Target, an Asgard group PEP-utilising enzyme mobile domain-containing protein: MFITIGIQMKKLGKGLSCASDKEVIGELVFIKTVQDVIALFDNAKGRICAVEDAGTTTLGPILQDLSGVICTTGGSGSHLAIVSREYDLPCIMALDMKPKKLKSLDGKNVKIVTKDDNLGILYLVDD

Starting design, a 64-residue minibinder: PKEAERAADRRASGAQMVRLHRQDIRYFLRYLAKMKKGSKGWKAIVRAIARLRRNIREVLLKRQ

Computed backbone of the complex, before any changes:
Amino acid sequence: MFITIGIQMKKLGKGLSCASDKEVIGELVFIKTVQDVIALFDNAKGRICAVEDAGTTTLGPILQDLSGVICTTGGSGSHLAIVSREYDLPCIMALDMKPKKLKSLDGKNVKIVTKDDNLGILYLVDD
Amino acid sequence: PKEAERAADRRASGAQMVRLHRQDIRYFLRYLAKMKKGSKGWKAIVRAIARLRRNIREVLLKRQ
Repeated sequence: MFITIGIQMKKLGKGLSCASDKEVIGELVFIKTVQDVIALFDNAKGRICAVEDAGTTTLGPILQDLSGVICTTGGSGSHLAIVSREYDLPCIMALDMKPKKLKSLDGKNVKIVTKDDNLGILYLVDD
Repeated sequence: PKEAERAADRRASGAQMVRLHRQDIRYFLRYLAKMKKGSKGWKAIVRAIARLRRNIREVLLKRQ
């Protein structure tokens, strides 16, 4: 018999939702360079990519494989937001988090919750 | 009038996505020129470009 003890989720921050209302969980991968993206080309399925620059377009080849994207800059008109909406990909722009904190989340399981009122919330999922 | 506006909005969104994906393709083609031909990374980028081109074609066909 399987017994699930309640999963604890710590709210990490909020920002602007830029896709449909969704909830997704995935391992966060912090992306700084094009080399980071290339390293994911065959291993992007289910990941949530975190970037600092919403104008960066290097995620394009893997967007349809991702579970979500988050960014500490930009808004609904940013390149990343526009392409994410086309793929119906959950995303958060202008996440209220310092870039160093975002980088520290690399490898951790997180949850994105996007809502009707343009609100996106990021949670740390306790594994 | 609503249908015509919705159609125009879809065409505008698709055109912007196509433009952005074409920028991605140009970027990765330049990056390929610096890579060892035939390497695992090189092959992965070639496949990624092909995927971007397919996605562009699908958007253009859908939004005509």

The binder's two helices lay across three parts of the target: a largely hydrophobic helical patch at V34, I38 and F41, a loop from T56 to P61 followed by Q64 and D65, and a helix bearing H79, I82, V83, E86 and Y87. All structures, gains, losses and neutral effects described here were computed, not measured. Each design was made from the incumbent, the best design up to that point.

The first design changed L to Y at position 52, where leucine had rested against the target's G60 and P61. This variant was dropped, as it was predicted to bind worse. It could not be placed reliably on the target, perhaps because the ring needed more room than the loop allowed.

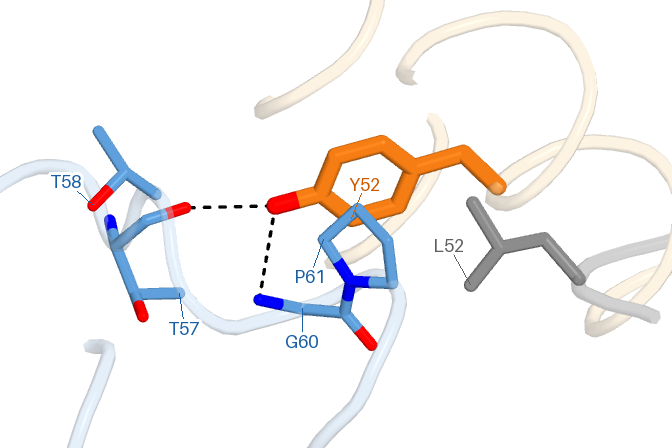
L to Y at position 52, with the old side chain in gray, the new one in orange and target T57, T58, G60 and P61 in blue. Each close-up shows one of several predicted models, with close polar atoms joined by dashes; a bond that most other predictions lack is treated as absent in the text.

Next came A to M at position 48, whose alanine had touched target F41 and P61. The change pushed predicted binding sharply upward, and this design became the incumbent. Methionine kept both partners and also reached target I38. Its long, flexible side chain probably filled hydrophobic space that alanine had left empty.

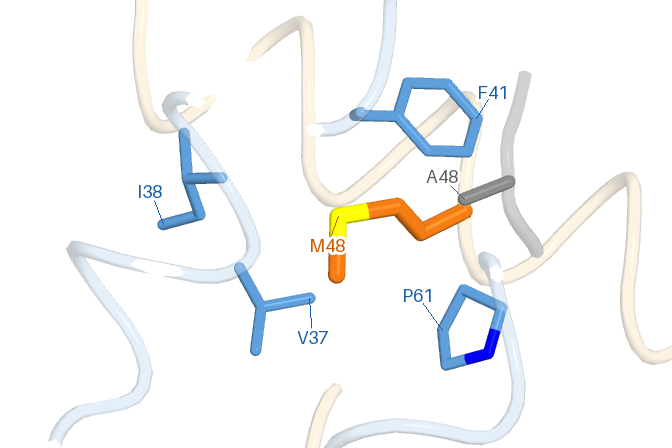
A to M at position 48, with target V37, I38, F41 and P61.

One design combined S to H at position 13, I to W at position 45 and R to M at position 51. Serine had grazed the target around E86, isoleucine had touched its I38, and arginine had engaged its F41, P61, Q64 and D65. The set was a large loss for predicted binding and was discarded. No dependable pose emerged, so contacts could not show which change was responsible.

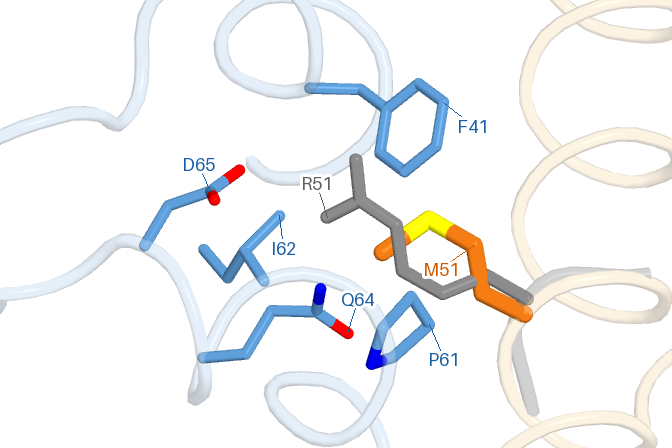
R to M at position 51, overlaid on the earlier pose, with target F41, P61, Q64 and D65.

F to R at position 28 came with R to M at position 47. Phenylalanine had covered target T58 and P61, while arginine had touched target F41 and formed a salt bridge with D42. The prediction marked the pair as affinity-reducing, so the incumbent stayed. In a shifted pose, binder R28 hydrogen-bonded to the target's T57 backbone and binder M47 met target I38. Lost packing on the loop and on target I82 and V83 may have contributed.

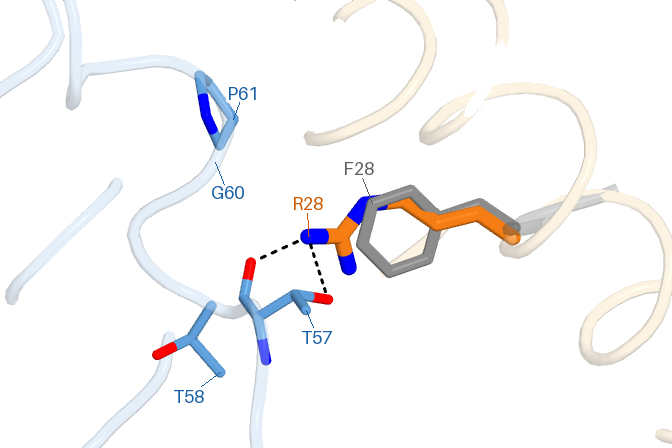
F to R at position 28, with the old binder overlaid on the new pose beside target T57, T58, G60 and P61.

The next design changed Y to F at position 27, F to Y at position 28 and G to D at position 41. The two rings had covered target V34, T58 and P61 between them, and glycine had brushed target I38. Adding these changes was expected to make binding tighter, and all three were carried forward. Binder F27 extended to target T56 and T57, binder Y28 added target V34 and a hydrogen bond to the T58 backbone, and binder D41 leaned on target I38. Hydrogen bonds to target H79 also appeared elsewhere. The tyrosine hydroxyl plausibly suited the loop's exposed backbone, but its share was not isolated.

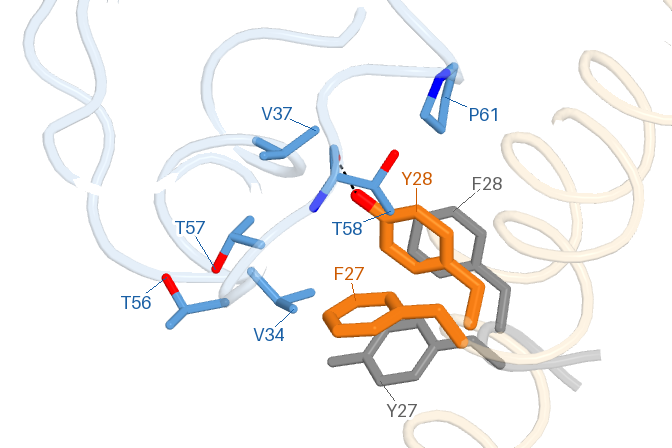
F to Y at position 28 and Y to F at position 27, with target V34, T56, T57, T58 and P61.

M to R at position 17 replaced a side chain lying against target V83, E86 and Y87. This variant showed no real gain or loss in predicted binding and was not kept. Arginine formed a salt bridge with target E86 but gave up the other two partners, and two hydrogen bonds disappeared elsewhere. These effects may have cancelled.

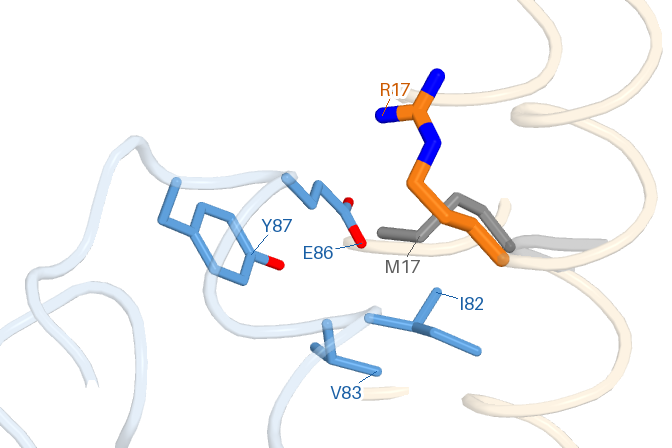
M to R at position 17, with target I82, V83, E86 and Y87.

Y to E at position 31 was combined with I to A at position 45 and V to A at position 59. Tyrosine had touched target V34 and hydrogen-bonded to Q35, isoleucine had met target I38, and valine had no lasting partner. Predicted binding went essentially nowhere, and the incumbent stood. Glutamate retained only target V34, and neither alanine held a contact, suggesting that the lost interactions were dispensable.

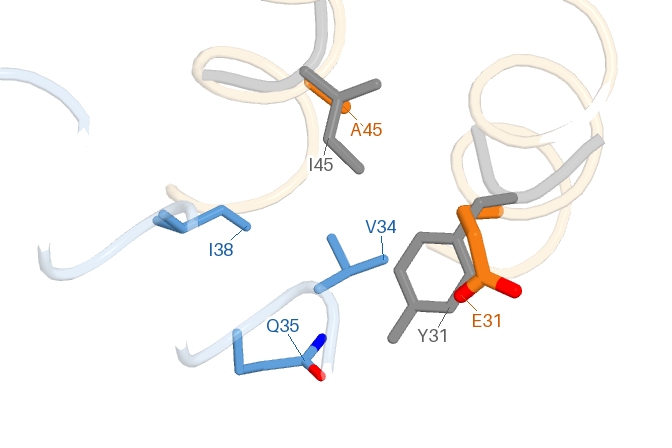
Y to E at position 31 and I to A at position 45, with target V34, Q35 and I38.

K to T at position 2 accompanied N to K at position 55. Of the old residues, only asparagine had engaged the target, through a hydrogen bond to Q64. The pair was neutral for modelled binding and was left out. Threonine stayed off the interface, while binder K55 lay against target Q64 and Y87, apparently an even trade for the hydrogen bond.

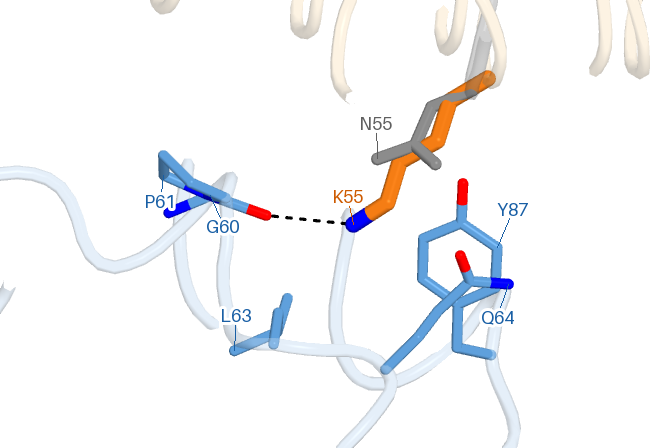
N to K at position 55, with target G60, P61, Q64 and Y87.

L to W at position 52 again replaced the leucine over target G60 and P61. It was computed to be strongly affinity-reducing and was rejected. Tryptophan held only target P61, and the binder shifted, pulling its M17 off target V83 and E86. As with tyrosine, the likely cause was too much bulk where the helix closely approached the loop.

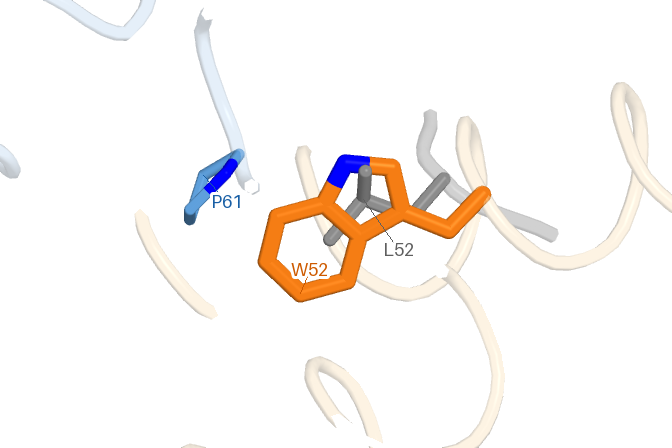
L to W at position 52, with the old binder overlaid on the new pose beside target P61.

S to R at position 13 and R to Y at position 63 altered two partners of target E86, which had held it by a hydrogen bond and a salt bridge respectively. Together they were predicted to tighten binding, and this design became the incumbent. Binder R13 only skimmed the glutamate, but binder Y63 lay against it with a hydrogen bond, and binder K62 took up a salt bridge to it. The benefit may have come from this rearrangement as a whole.

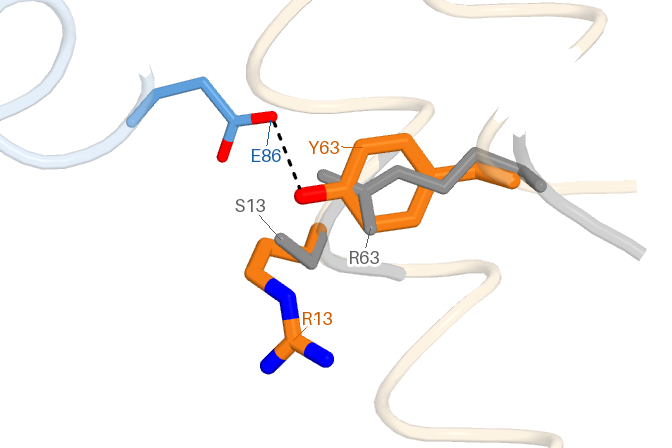
R to Y at position 63 and S to R at position 13, with target E86.

I to W at position 45 was paired with R to Y at position 47. Isoleucine had contacted target V34 and I38, and arginine target F41 and D42. The variant was dropped, with far worse predicted binding. Tryptophan kept only target V34 and tyrosine only target F41, while binder Q23 lost its hold on target H79. The larger rings may have fitted the patch poorly, though neither was tested alone.

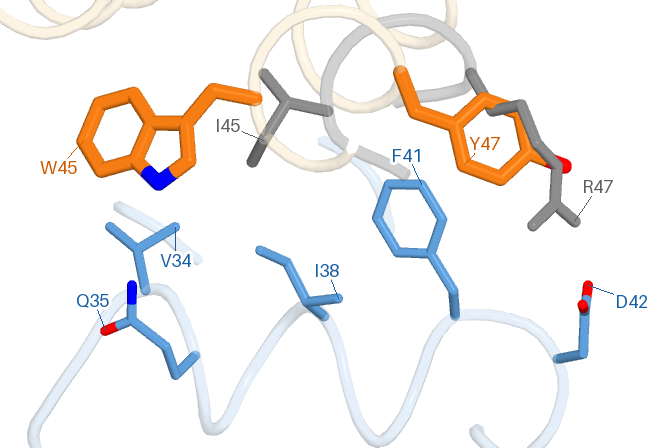
I to W at position 45 and R to Y at position 47, with target V34, I38, F41 and D42.

Another design changed R to K at position 13 and R to A at position 47. The former arginine had hardly reached target E86, and the latter had touched target F41 and paired with D42. Computed binding basically stayed put, as did the incumbent. Lysine remained marginal and alanine still met target F41, so the salt bridge to D42 probably counted for little.

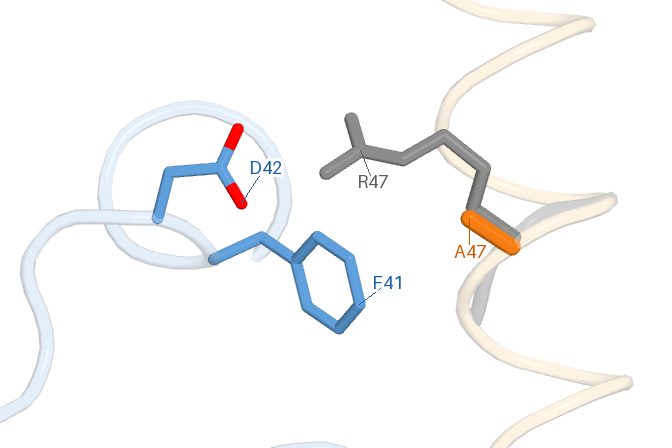
R to A at position 47, with target F41 and D42.

D to Q at position 41 replaced the aspartate resting on target I38. It was binding-neutral in the prediction and was not adopted. Glutamine made only glancing contact there, which suggested that neither the charge nor the packing was essential.

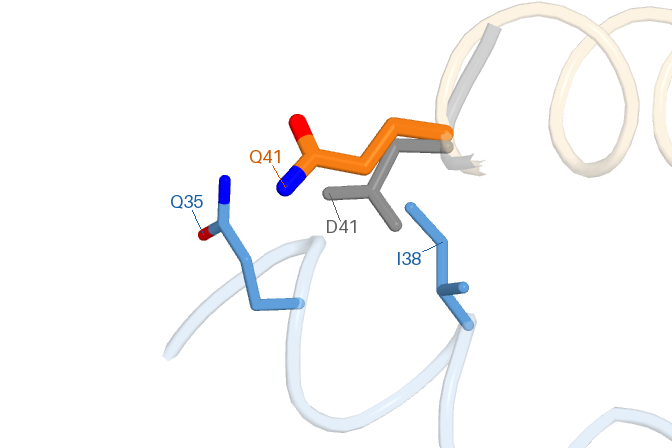
D to Q at position 41, with target Q35 and I38.

R to Y at position 47, R to Y at position 51 and K to R at position 62 came together. The old residues had formed salt bridges with target D42, D65 and E86 respectively, and binder R51 had also hydrogen-bonded to the target's P61 backbone. The set was predicted to reduce affinity and was set aside. All three bridges disappeared: binder Y47 brushed target F41, binder Y51 covered target F41 and P61, and binder R62 grazed target Y87. Either the combined loss of charge pairs or the added rings could have been responsible.

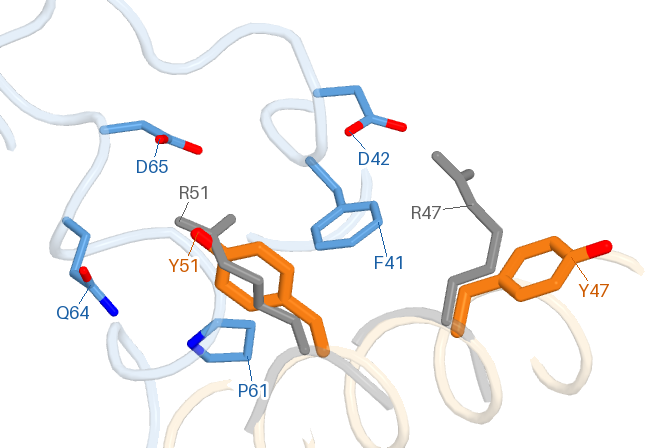
R to Y at positions 51 and 47, with target F41, D42, P61 and D65.

D to L at position 41 put a hydrophobic residue where aspartate had met target I38. This was expected to leave binding much the same, and the incumbent remained. Leucine scarcely reached target Q35 and I38, consistent with a tolerant position at the rim.

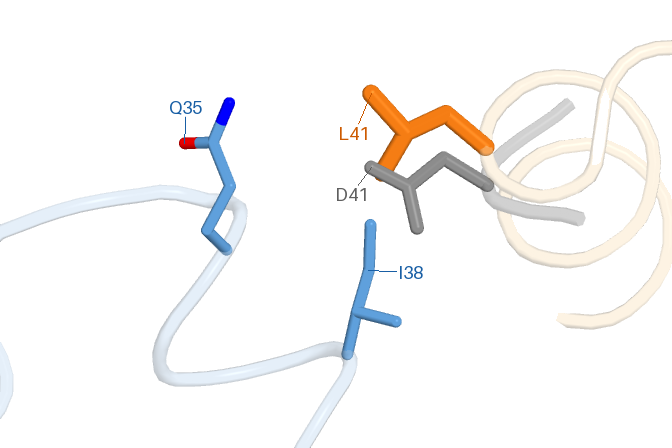
D to L at position 41, with target Q35 and I38.

Y to R at position 28 was joined by L to F at position 52. Tyrosine had engaged target V34, T58 and P61, and leucine target G60 and P61. This variant was predicted to bind far worse and was dropped. The pose moved, with arginine hydrogen-bonding to the target's T57 backbone and phenylalanine touching its T57, G60 and P61. Both changes echoed earlier losses, so each may have disturbed the fit around the loop.

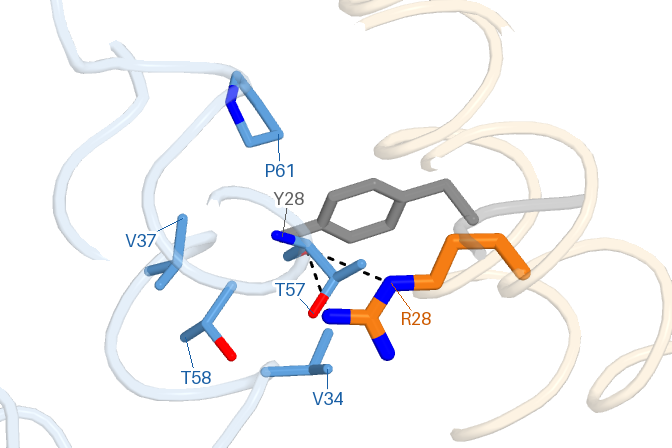
Y to R at position 28, with target V34, T57, T58 and P61.

Y to H at position 31 was also tried with L to F at position 52. Tyrosine had contacted target V34 and Q35, and leucine target G60 and P61. The pair drove predicted binding steeply downward and was not kept. Histidine lost the hydrogen bond to target Q35, while phenylalanine retained leucine's partners. Since an earlier design had shed that bond without clear cost, crowding at position 52 seemed the likelier cause.

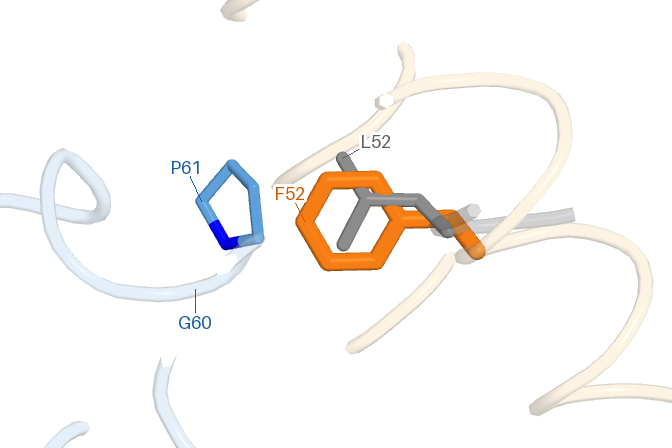
L to F at position 52, with target G60 and P61.

D to L at position 24 came with Y to T at position 28. Aspartate had hydrogen-bonded to target T56 and the T57 backbone, and tyrosine had spanned target V34, T58 and P61. The result was a large loss for modelled binding, leaving the incumbent in place. Leucine touched target T57 and G60 without hydrogen bonds, and threonine held no contact. The pair probably removed too much of the grip on the loop.

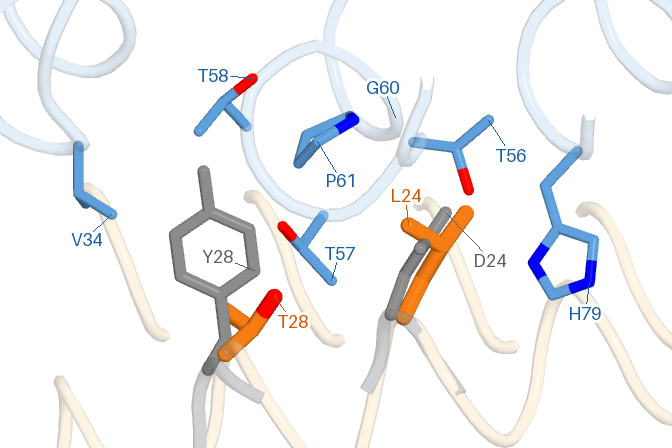
D to L at position 24 and Y to T at position 28, with target V34, T56, T57, T58, G60 and P61.

R to P at position 51 replaced the arginine that had bonded to the target's P61 backbone and paired with its D65. The change was computed to be affinity-neutral and was not retained. Proline sat against target F41 and P61, perhaps offsetting the lost polar interactions. Proline usually strains a helix, and the contacts did not explain why that carried no evident cost.

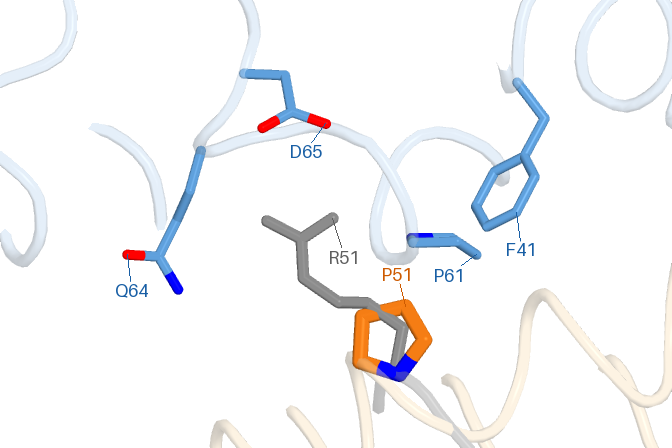
R to P at position 51, with target F41, P61, Q64 and D65.

The best design overall was the remaining incumbent: PKEAERAADRRARGAQMVRLHRQDIRFYLRYLAKMKKGSKDWKAIVRMIARLRRNIREVLLKYQ

It carried A to M at position 48, Y to F at position 27, F to Y at position 28, G to D at position 41, S to R at position 13 and R to Y at position 63. Its predicted binding was far better than that of the start, and its interface was modelled with confidence.

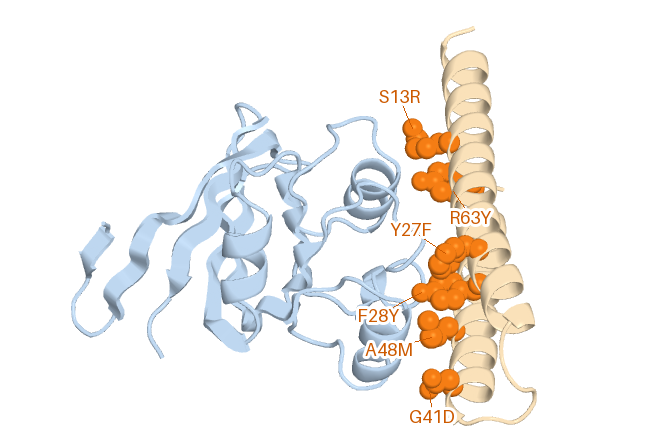
The final complex, with the target in pale blue, the binder in pale orange and side chains that differ from the start as orange spheres.

The predictions favored a long, flexible hydrophobic residue at binder position 48, where methionine lay among target V37, I38, F41 and P61 and gave the only gain traced to a single change. Along the target loop they favored leucine at binder position 52 and, on evidence from combined changes, aromatic rings at 27 and 28 with a hydrogen-bonding aspartate at 24. The best design also set binder M17 and L20 against the target helix around V83, and met target E86 with binder K62 and Y63.

Binder positions 31 and 41 appeared tolerant, and the salt bridges from 47 and 51 each seemed expendable. The clearest thing to avoid was an aromatic ring at position 52. Designs with arginine or threonine at 28, leucine at 24, tryptophan at 45 or tyrosine at 47 were also predicted to bind worse, though always in company with other changes.